# Fitting a minibinder to a DUF3221 domain-containing protein

A surface that is part oily and part charged asks two things of a binder: to bury nonpolar side chains, and to find partners for the polar groups it covers. The DUF3221 domain-containing protein from Eubacteriales poses this problem, with a hydrophobic helix near its N terminus and loops rich in acidic residues.

Target sequence: MKRWLSILAVFGCIVALSGCKNENEKRQAYFNAKVLEINKEYVDVRCIEAFNSGISVDEEFSVTKDVVSAEGVPELNVDDNIRVVFNGDVMESDPLQIGTVYAIYLLDENGEVIPNN

The starting design is a helical minibinder of 89 residues, for which the prediction finds no reliable placement on the target.

Starting sequence: PPEAEKLEEEAEFEFFSRSFKEGLDRILYYIENDVKSAEKARQIFNTIAAFIDFVLKQAQTEDELKRILYLRNEFYNRFAIIDAEKRNQ

In silico complex, binder last:
Amino acid sequence: MKRWLSILAVFGCIVALSGCKNENEKRQAYFNAKVLEINKEYVDVRCIEAFNSGISVDEEFSVTKDVVSAEGVPELNVDDNIRVVFNGDVMESDPLQIGTVYAIYLLDENGEVIPNN
Amino acid sequence: PPEAEKLEEEAEFEFFSRSFKEGLDRILYYIENDVKSAEKARQIFNTIAAFIDFVLKQAQTEDELKRILYLRNEFYNRFAIIDAEKRNQ
């Protein structure tokens, strides 16, 4: 079966077309939040700034610490301001759930991302 | 042998896996060196991430799934470093 070769050919086409894509792509989103509680595998947060993520300001929910980034999650403390970068999927469950989390960053006093080193 | 067809499928996936990894590596190099805008870099990343999700849905064995997940994680991790550097410049 040549299924995998066909998939590889599609990949080549997608790569060739990436430069023509609209900048309004919604497959990566982010929001700023405050850390409410820290658990071993997840953190509870409150959204403070939505940035068109589809999450409401003041929404409280859990975010996984098992992020895609190899540097993992920085050391978090209660009341830290963070940016969560995810795939843009929002599930309207109770509590709210979000899709794949790519990275979590600490924010400085000016609201700017602190790199995870 | 009755397992010959299975071995051929595994060989085809192995070729795909290597070629896909090479393509992902080239995309990251391009983003790092030739894409100045953080917004454009994320647009490219999101397109590729969506394709990786499609590839994951095509996995039929646990081995295929695990190996595609490894490639996704490697790609995401390397992009996260590049993204952070672009946002701090």

All structures and outcomes here are computed, with each model judged at its binding interface, and none is measured. Each mutant is built on the best design so far, called the template, and compared with it. Residues belong to the binder unless marked as the target's.

## L to E at position 24, Q to Y at 43, T to Q at 47, V to H at 55

The mutant comes out behind in the prediction and is set aside. Two hydrophobic side chains in the first two helices become polar, but neither design docks convincingly, so contacts cannot explain the difference.

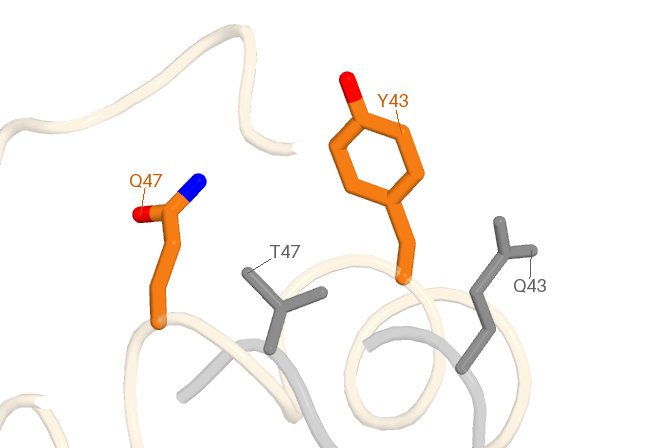
Q to Y at 43 and T to Q at 47, with old side chains gray and new ones orange; target residues, blue in these close-ups, are too distant to appear. The close-ups each come from a single predicted structure, whose polar contacts are dashed; the discussion ignores those that don't recur across predictions.

## I to V at position 44, F to V at 54

The prediction puts this mutant about level with the template, which stays. Both edits shrink hydrophobic residues in helix 2. With the binder still unplaced, the tie says little about either position.

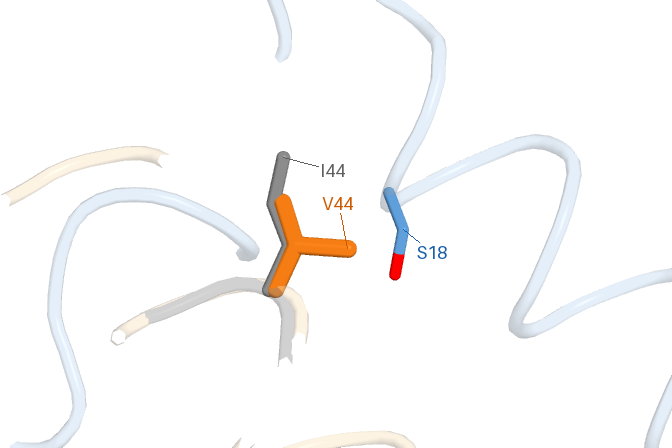
I to V at 44, beside target S18.

## F to M at position 13, F to Y at 20, I to W at 48, A to F at 59

This mutant is inferior by the score, and the starting design remains the template. It adds aromatic bulk in helix 2 and the following loop and alters two phenylalanines in helix 1, yet still yields no dependable complex to interpret.

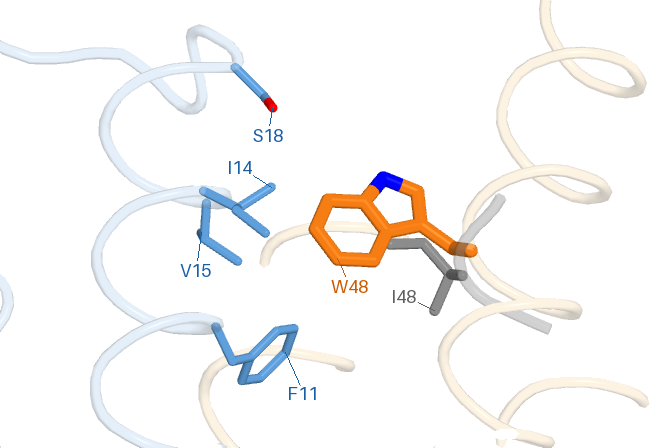
I to W at 48, with target F11, I14, V15 and S18.

## E to L at position 32, E to K at 85

The mutant comes out far ahead in the prediction and becomes the template. The binder now has a defined position. L32, in helix 1, packs against target M91 and E92, while K85, in helix 3, hydrogen-bonds to the backbone of target E92 and rests against that residue and target S93.

This target loop is acidic, so removing two glutamates plausibly relieves repulsion, and leucine offers the methionine a nonpolar neighbor. The share due to each edit is unknown.

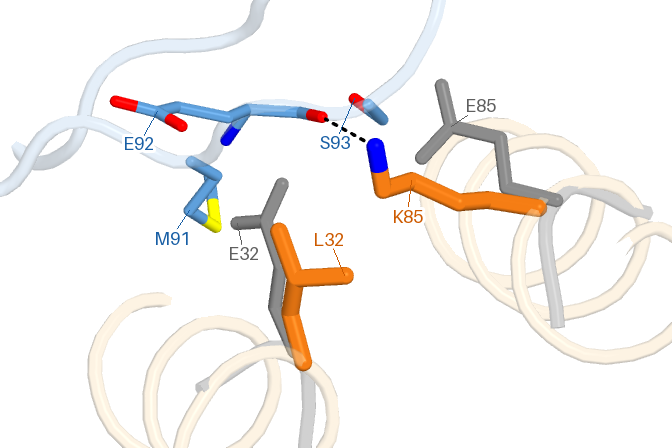
E to L at 32 and E to K at 85, with target M91, E92 and S93.

## D to H at position 25, R to Q at 42, F to Y at 79

By the score this mutant is far superior, and it takes over as template. D25 in helix 1 already hydrogen-bonds to target T100; histidine keeps such a bond and also lays its ring against target G99 and T100. Positions 42 and 79 make no lasting target contact in either form.

Elsewhere, hydrogen bonds form from K21 to the target D66 backbone, E22 to target Y102 and Y70 to target T64. E12 loses its bond to the target R3 backbone, and E74 no longer crowds the like charge of target E41. The gain may therefore reflect a better fit across the interface.

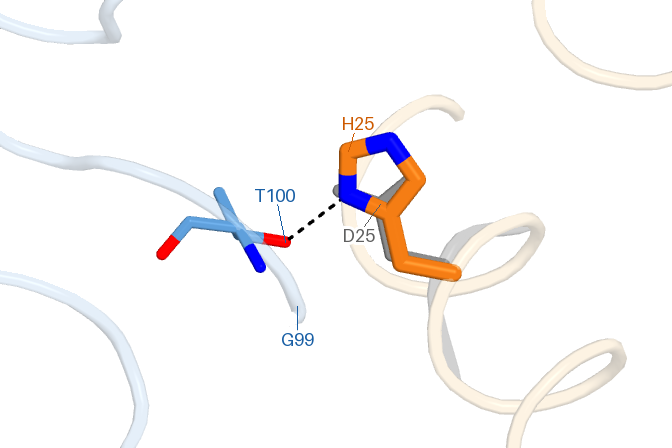
D to H at 25, with target G99 and T100.

## H to D at position 25, Y to E at 29, L to E at 32

The prediction leaves this mutant far behind, so the template stands. H25 loses its hold on target G99 and T100, position 29 on target D89 and M91, and position 32 on target M91 and E92. The binder shifts, and K21 parts from target D66.

Three new carboxylates facing an acidic region probably repel it. Aspartate at 25 can bond to target T100, as seen earlier, so the combination may matter more than that edit alone.

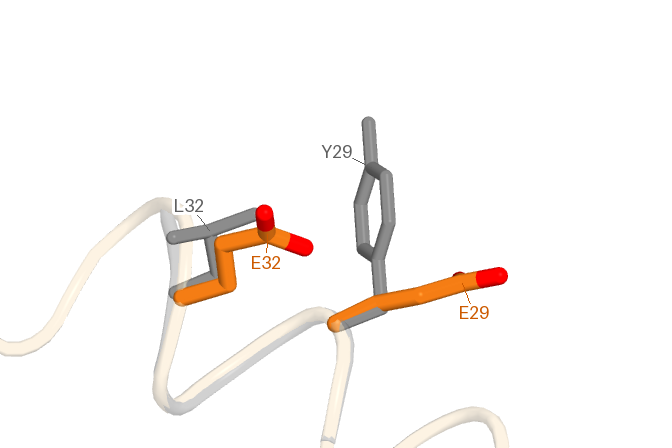
Y to E at 29 and L to E at 32, with no target residue near enough to draw.

## F to V at position 16, F to V at 20, I to Y at 27, K to N at 85

This mutant is far inferior by the score and is discarded. In the template, F16 covers target W4, I7 and L8, F20 meets target F11, I27 touches target V15 and C20, and K85 bonds to the target E92 backbone. The mutant has no reliable placement. Valines likely cover too little of the hydrophobic helix, though the other edits may contribute.

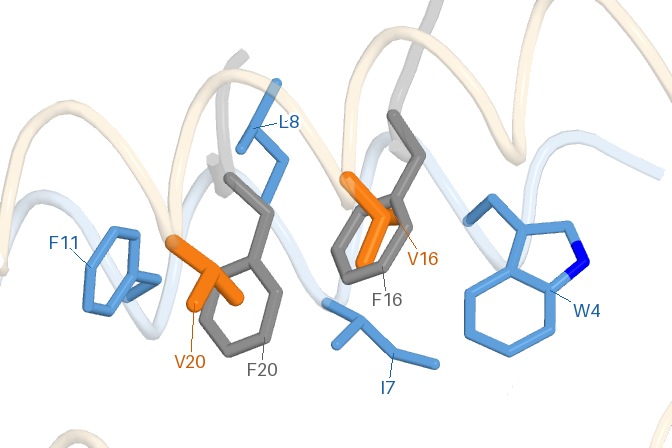
F to V at 16 and 20, with target W4, I7, L8 and F11.

## F to W at position 20, K to E at 21, E to A at 22, L to K at 28

Here the mutant falls far behind in the prediction, leaving the template unchanged. W20 still packs against target F11, but the charge reversal at 21 removes both a salt bridge and a backbone hydrogen bond to target D66. A22 gives up the contacts with target T100 and Y102, and K28 lacks leucine's slight touch on target M91.

The binder moves, separating H25 from target T100 and R26 from target D89. Glutamate facing an aspartate is one likely cause.

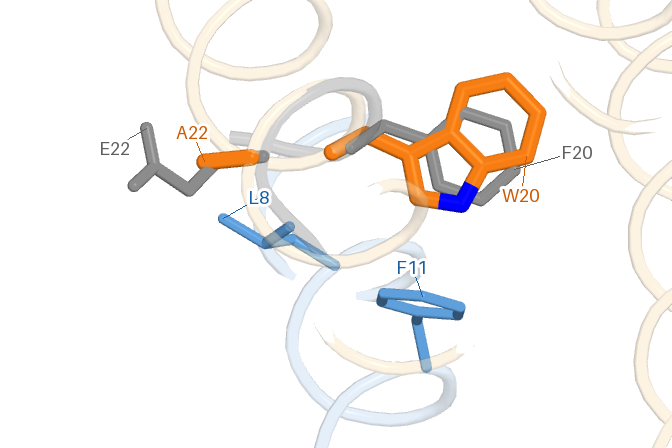
F to W at 20 and E to A at 22, with target L8 and F11.

## P to S at position 1, E to K at 10, S to G at 19, N to A at 77

The mutant is superior by the score, and all four edits pass into the template. Only position 19, in helix 1, touches the target: serine packs against target L8, whereas glycine just brushes target L8 and F11. R67 gains a salt bridge to target D66, and E22 loses its bond to target Y102. The new ion pair may help, but the contacts do not single out an edit.

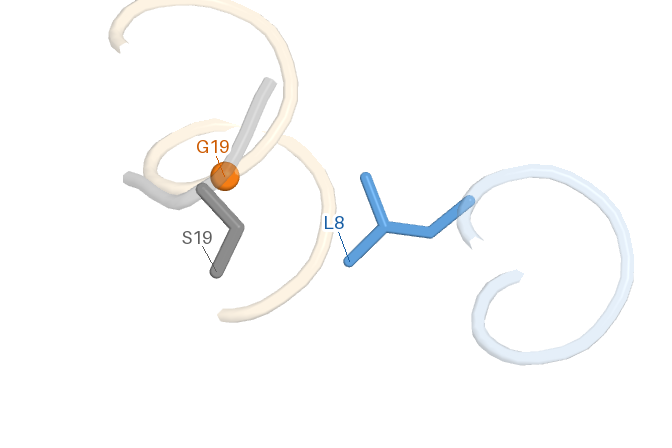
S to G at 19, beside target L8.

## F to I at position 13, Y to L at 29, N to L at 33, A to M at 59

In the prediction this mutant comes out far behind, and it is dropped. The template's F13 packs against target W4, and Y29 spans target D89, V90 and M91; N33 and A59 only graze target V90 and W4, respectively. No trustworthy complex remains, suggesting that aliphatic side chains may not replace the broad aromatic faces.

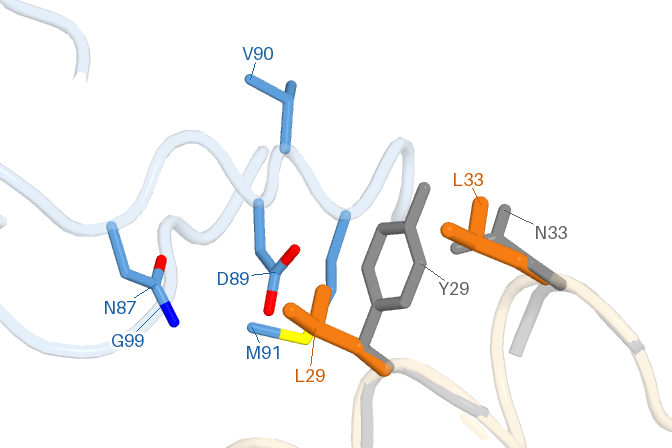
Y to L at 29 and N to L at 33, with target N87, D89, V90, M91 and G99.

## R to K at position 18, H to D at 25, L to E at 32, K to E at 40

The score rates this mutant far inferior, and the template is kept. K18 lacks arginine's contact with target V68, while D25 and E32 again leave the target's loops. Position 40 makes no steady contact either way. The binder slides, bringing I27 onto target F11, F45 onto target Q28 and Y76 onto target Y102, but pulling K21 off target D66. Added negative charge is again a plausible cause.

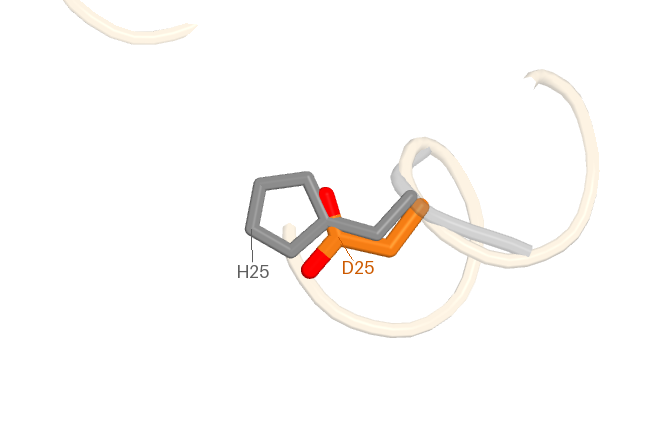
H to D at 25, with no target residue within drawing range.

## L to P at position 24, I to F at 68, E to D at 74

This mutant lands far behind in the prediction and is not retained. L24 in the template packs against target F11, while I68 and E74 in helix 3 lightly touch target W4 and T64, respectively. The mutant no longer docks reliably. Proline lacks a backbone NH and probably distorts helix 1.

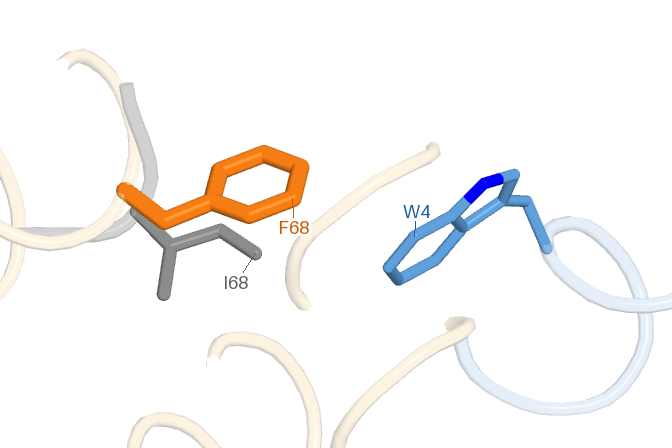
I to F at 68, beside target W4.

## K to E at position 21, G to F at 23, H to N at 25, Q to F at 58

Far inferior by the score, this mutant leaves the template in place. It has no credible docked position. The edits replace K21, the partner of target D66; H25, on target G99 and T100; and Q58, which packs against target W4 and I7 and makes a backbone hydrogen bond with target R3. G23 lies just beside target F11, so a phenylalanine there may also lack room.

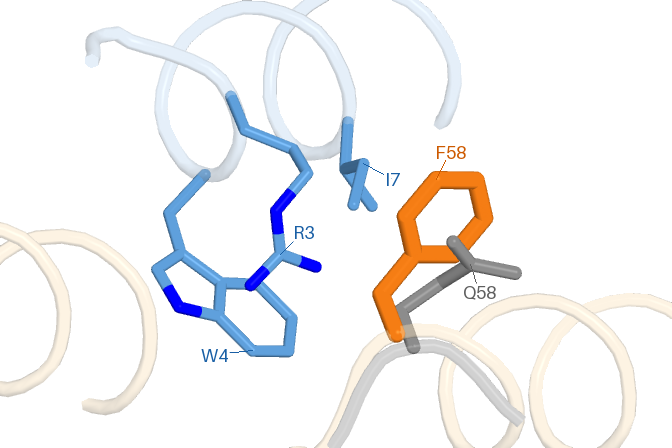
Q to F at 58, with target R3, W4 and I7.

## F to V at position 13, L to V at 28, R to M at 78

The prediction places this mutant far behind, and the template carries on. Before the edits, F13 meets target W4, L28 skims target M91, and R78 in helix 3 packs against target Q97 and hydrogen-bonds with target Q97 and I98. Afterward the placement is uncertain. Methionine's side chain cannot donate hydrogen bonds, and valine, like isoleucine earlier, may cover the tryptophan poorly.

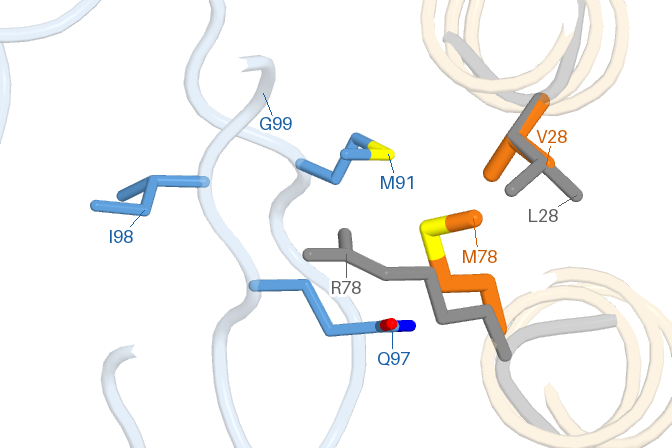
R to M at 78 and L to V at 28, with target M91, Q97, I98 and G99.

## E to Q at position 12, E to R at 22, F to D at 51

By the score the mutant is far inferior, so it is rejected. In the template, E12 and E22 rest against target K2 and T100, respectively, and F51 in helix 2 nestles among target I7, V10, F11 and I14. No convincing complex survives. Burying aspartate in that oily patch would be costly, making it the likeliest cause.

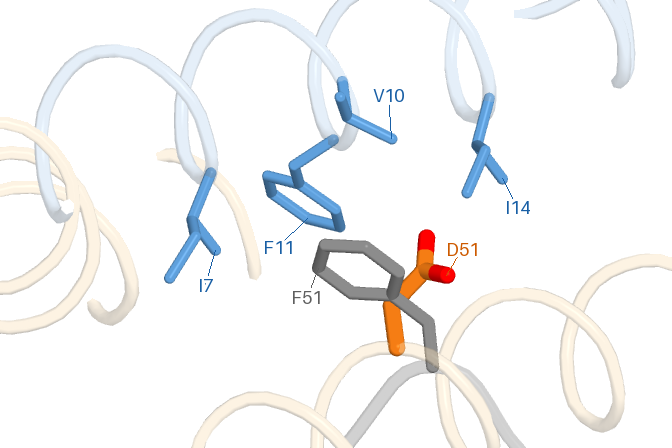
F to D at 51, with target I7, V10, F11 and I14.

## E to I at position 74, I to D at 81

The mutant comes out far behind in the prediction, and the template holds. I74 loses glutamate's faint contact with target T64, and D81 loses isoleucine's packing against target P95 and Q97. The K21 salt bridge and the contacts of E22 and the H25 hydrogen bond with target T100 also go. Aspartate probably suits neither the proline ring nor the acidic loop around it.

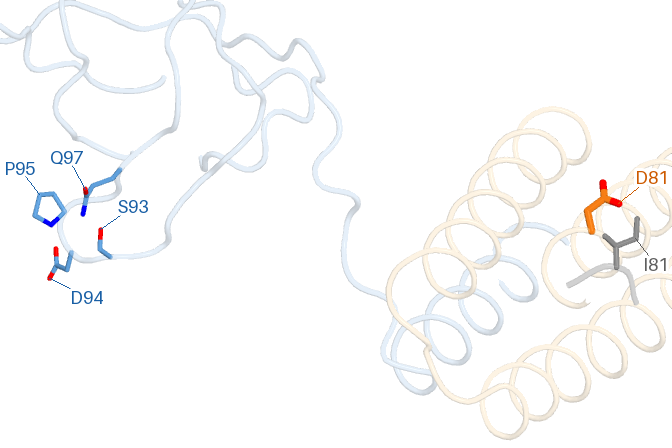
I to D at 81, with target S93, D94, P95 and Q97.

## The resulting design and its interface

The best design is the mutant that introduces S1, K10, G19 and A77, and it also carries L32, K85, H25, Q42 and Y79. It is far superior to the start by the score, with a confidently predicted interface.

Final sequence: SPEAEKLEEKAEFEFFSRGFKEGLHRILYYILNDVKSAEKAQQIFNTIAAFIDFVLKQAQTEDELKRILYLRNEFYARYAIIDAKKRNQ

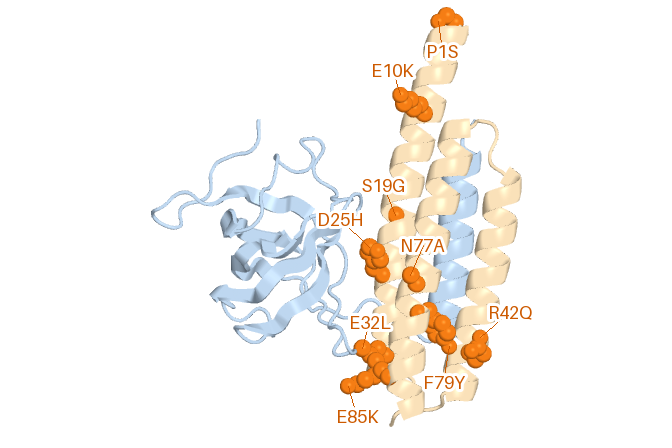
The whole complex, with the target pale blue, the binder pale orange and side chains that differ from the start as orange spheres.

Because the edits come in groups, preferences at single positions are inferences. Against the target's hydrophobic helix, the predictions favor large nonpolar side chains: F13 and F16 at target W4, F20 and L24 at target F11, and F51 across target I7 to I14.

Along the target's acidic loops, they favor positive residues and hydrogen-bond donors: K21 and R67 at target D66, R26 at target D89, H25 at target T100, R78 at target Q97 and I98, and K85 at target E92. Between these, Y29 and L32 cover target M91, and I81 covers target P95.

The predictions disfavor mutants that put acidic residues at 21, 25, 29, 32, 51 or 81, shrink the aromatic contacts, or place proline within helix 1.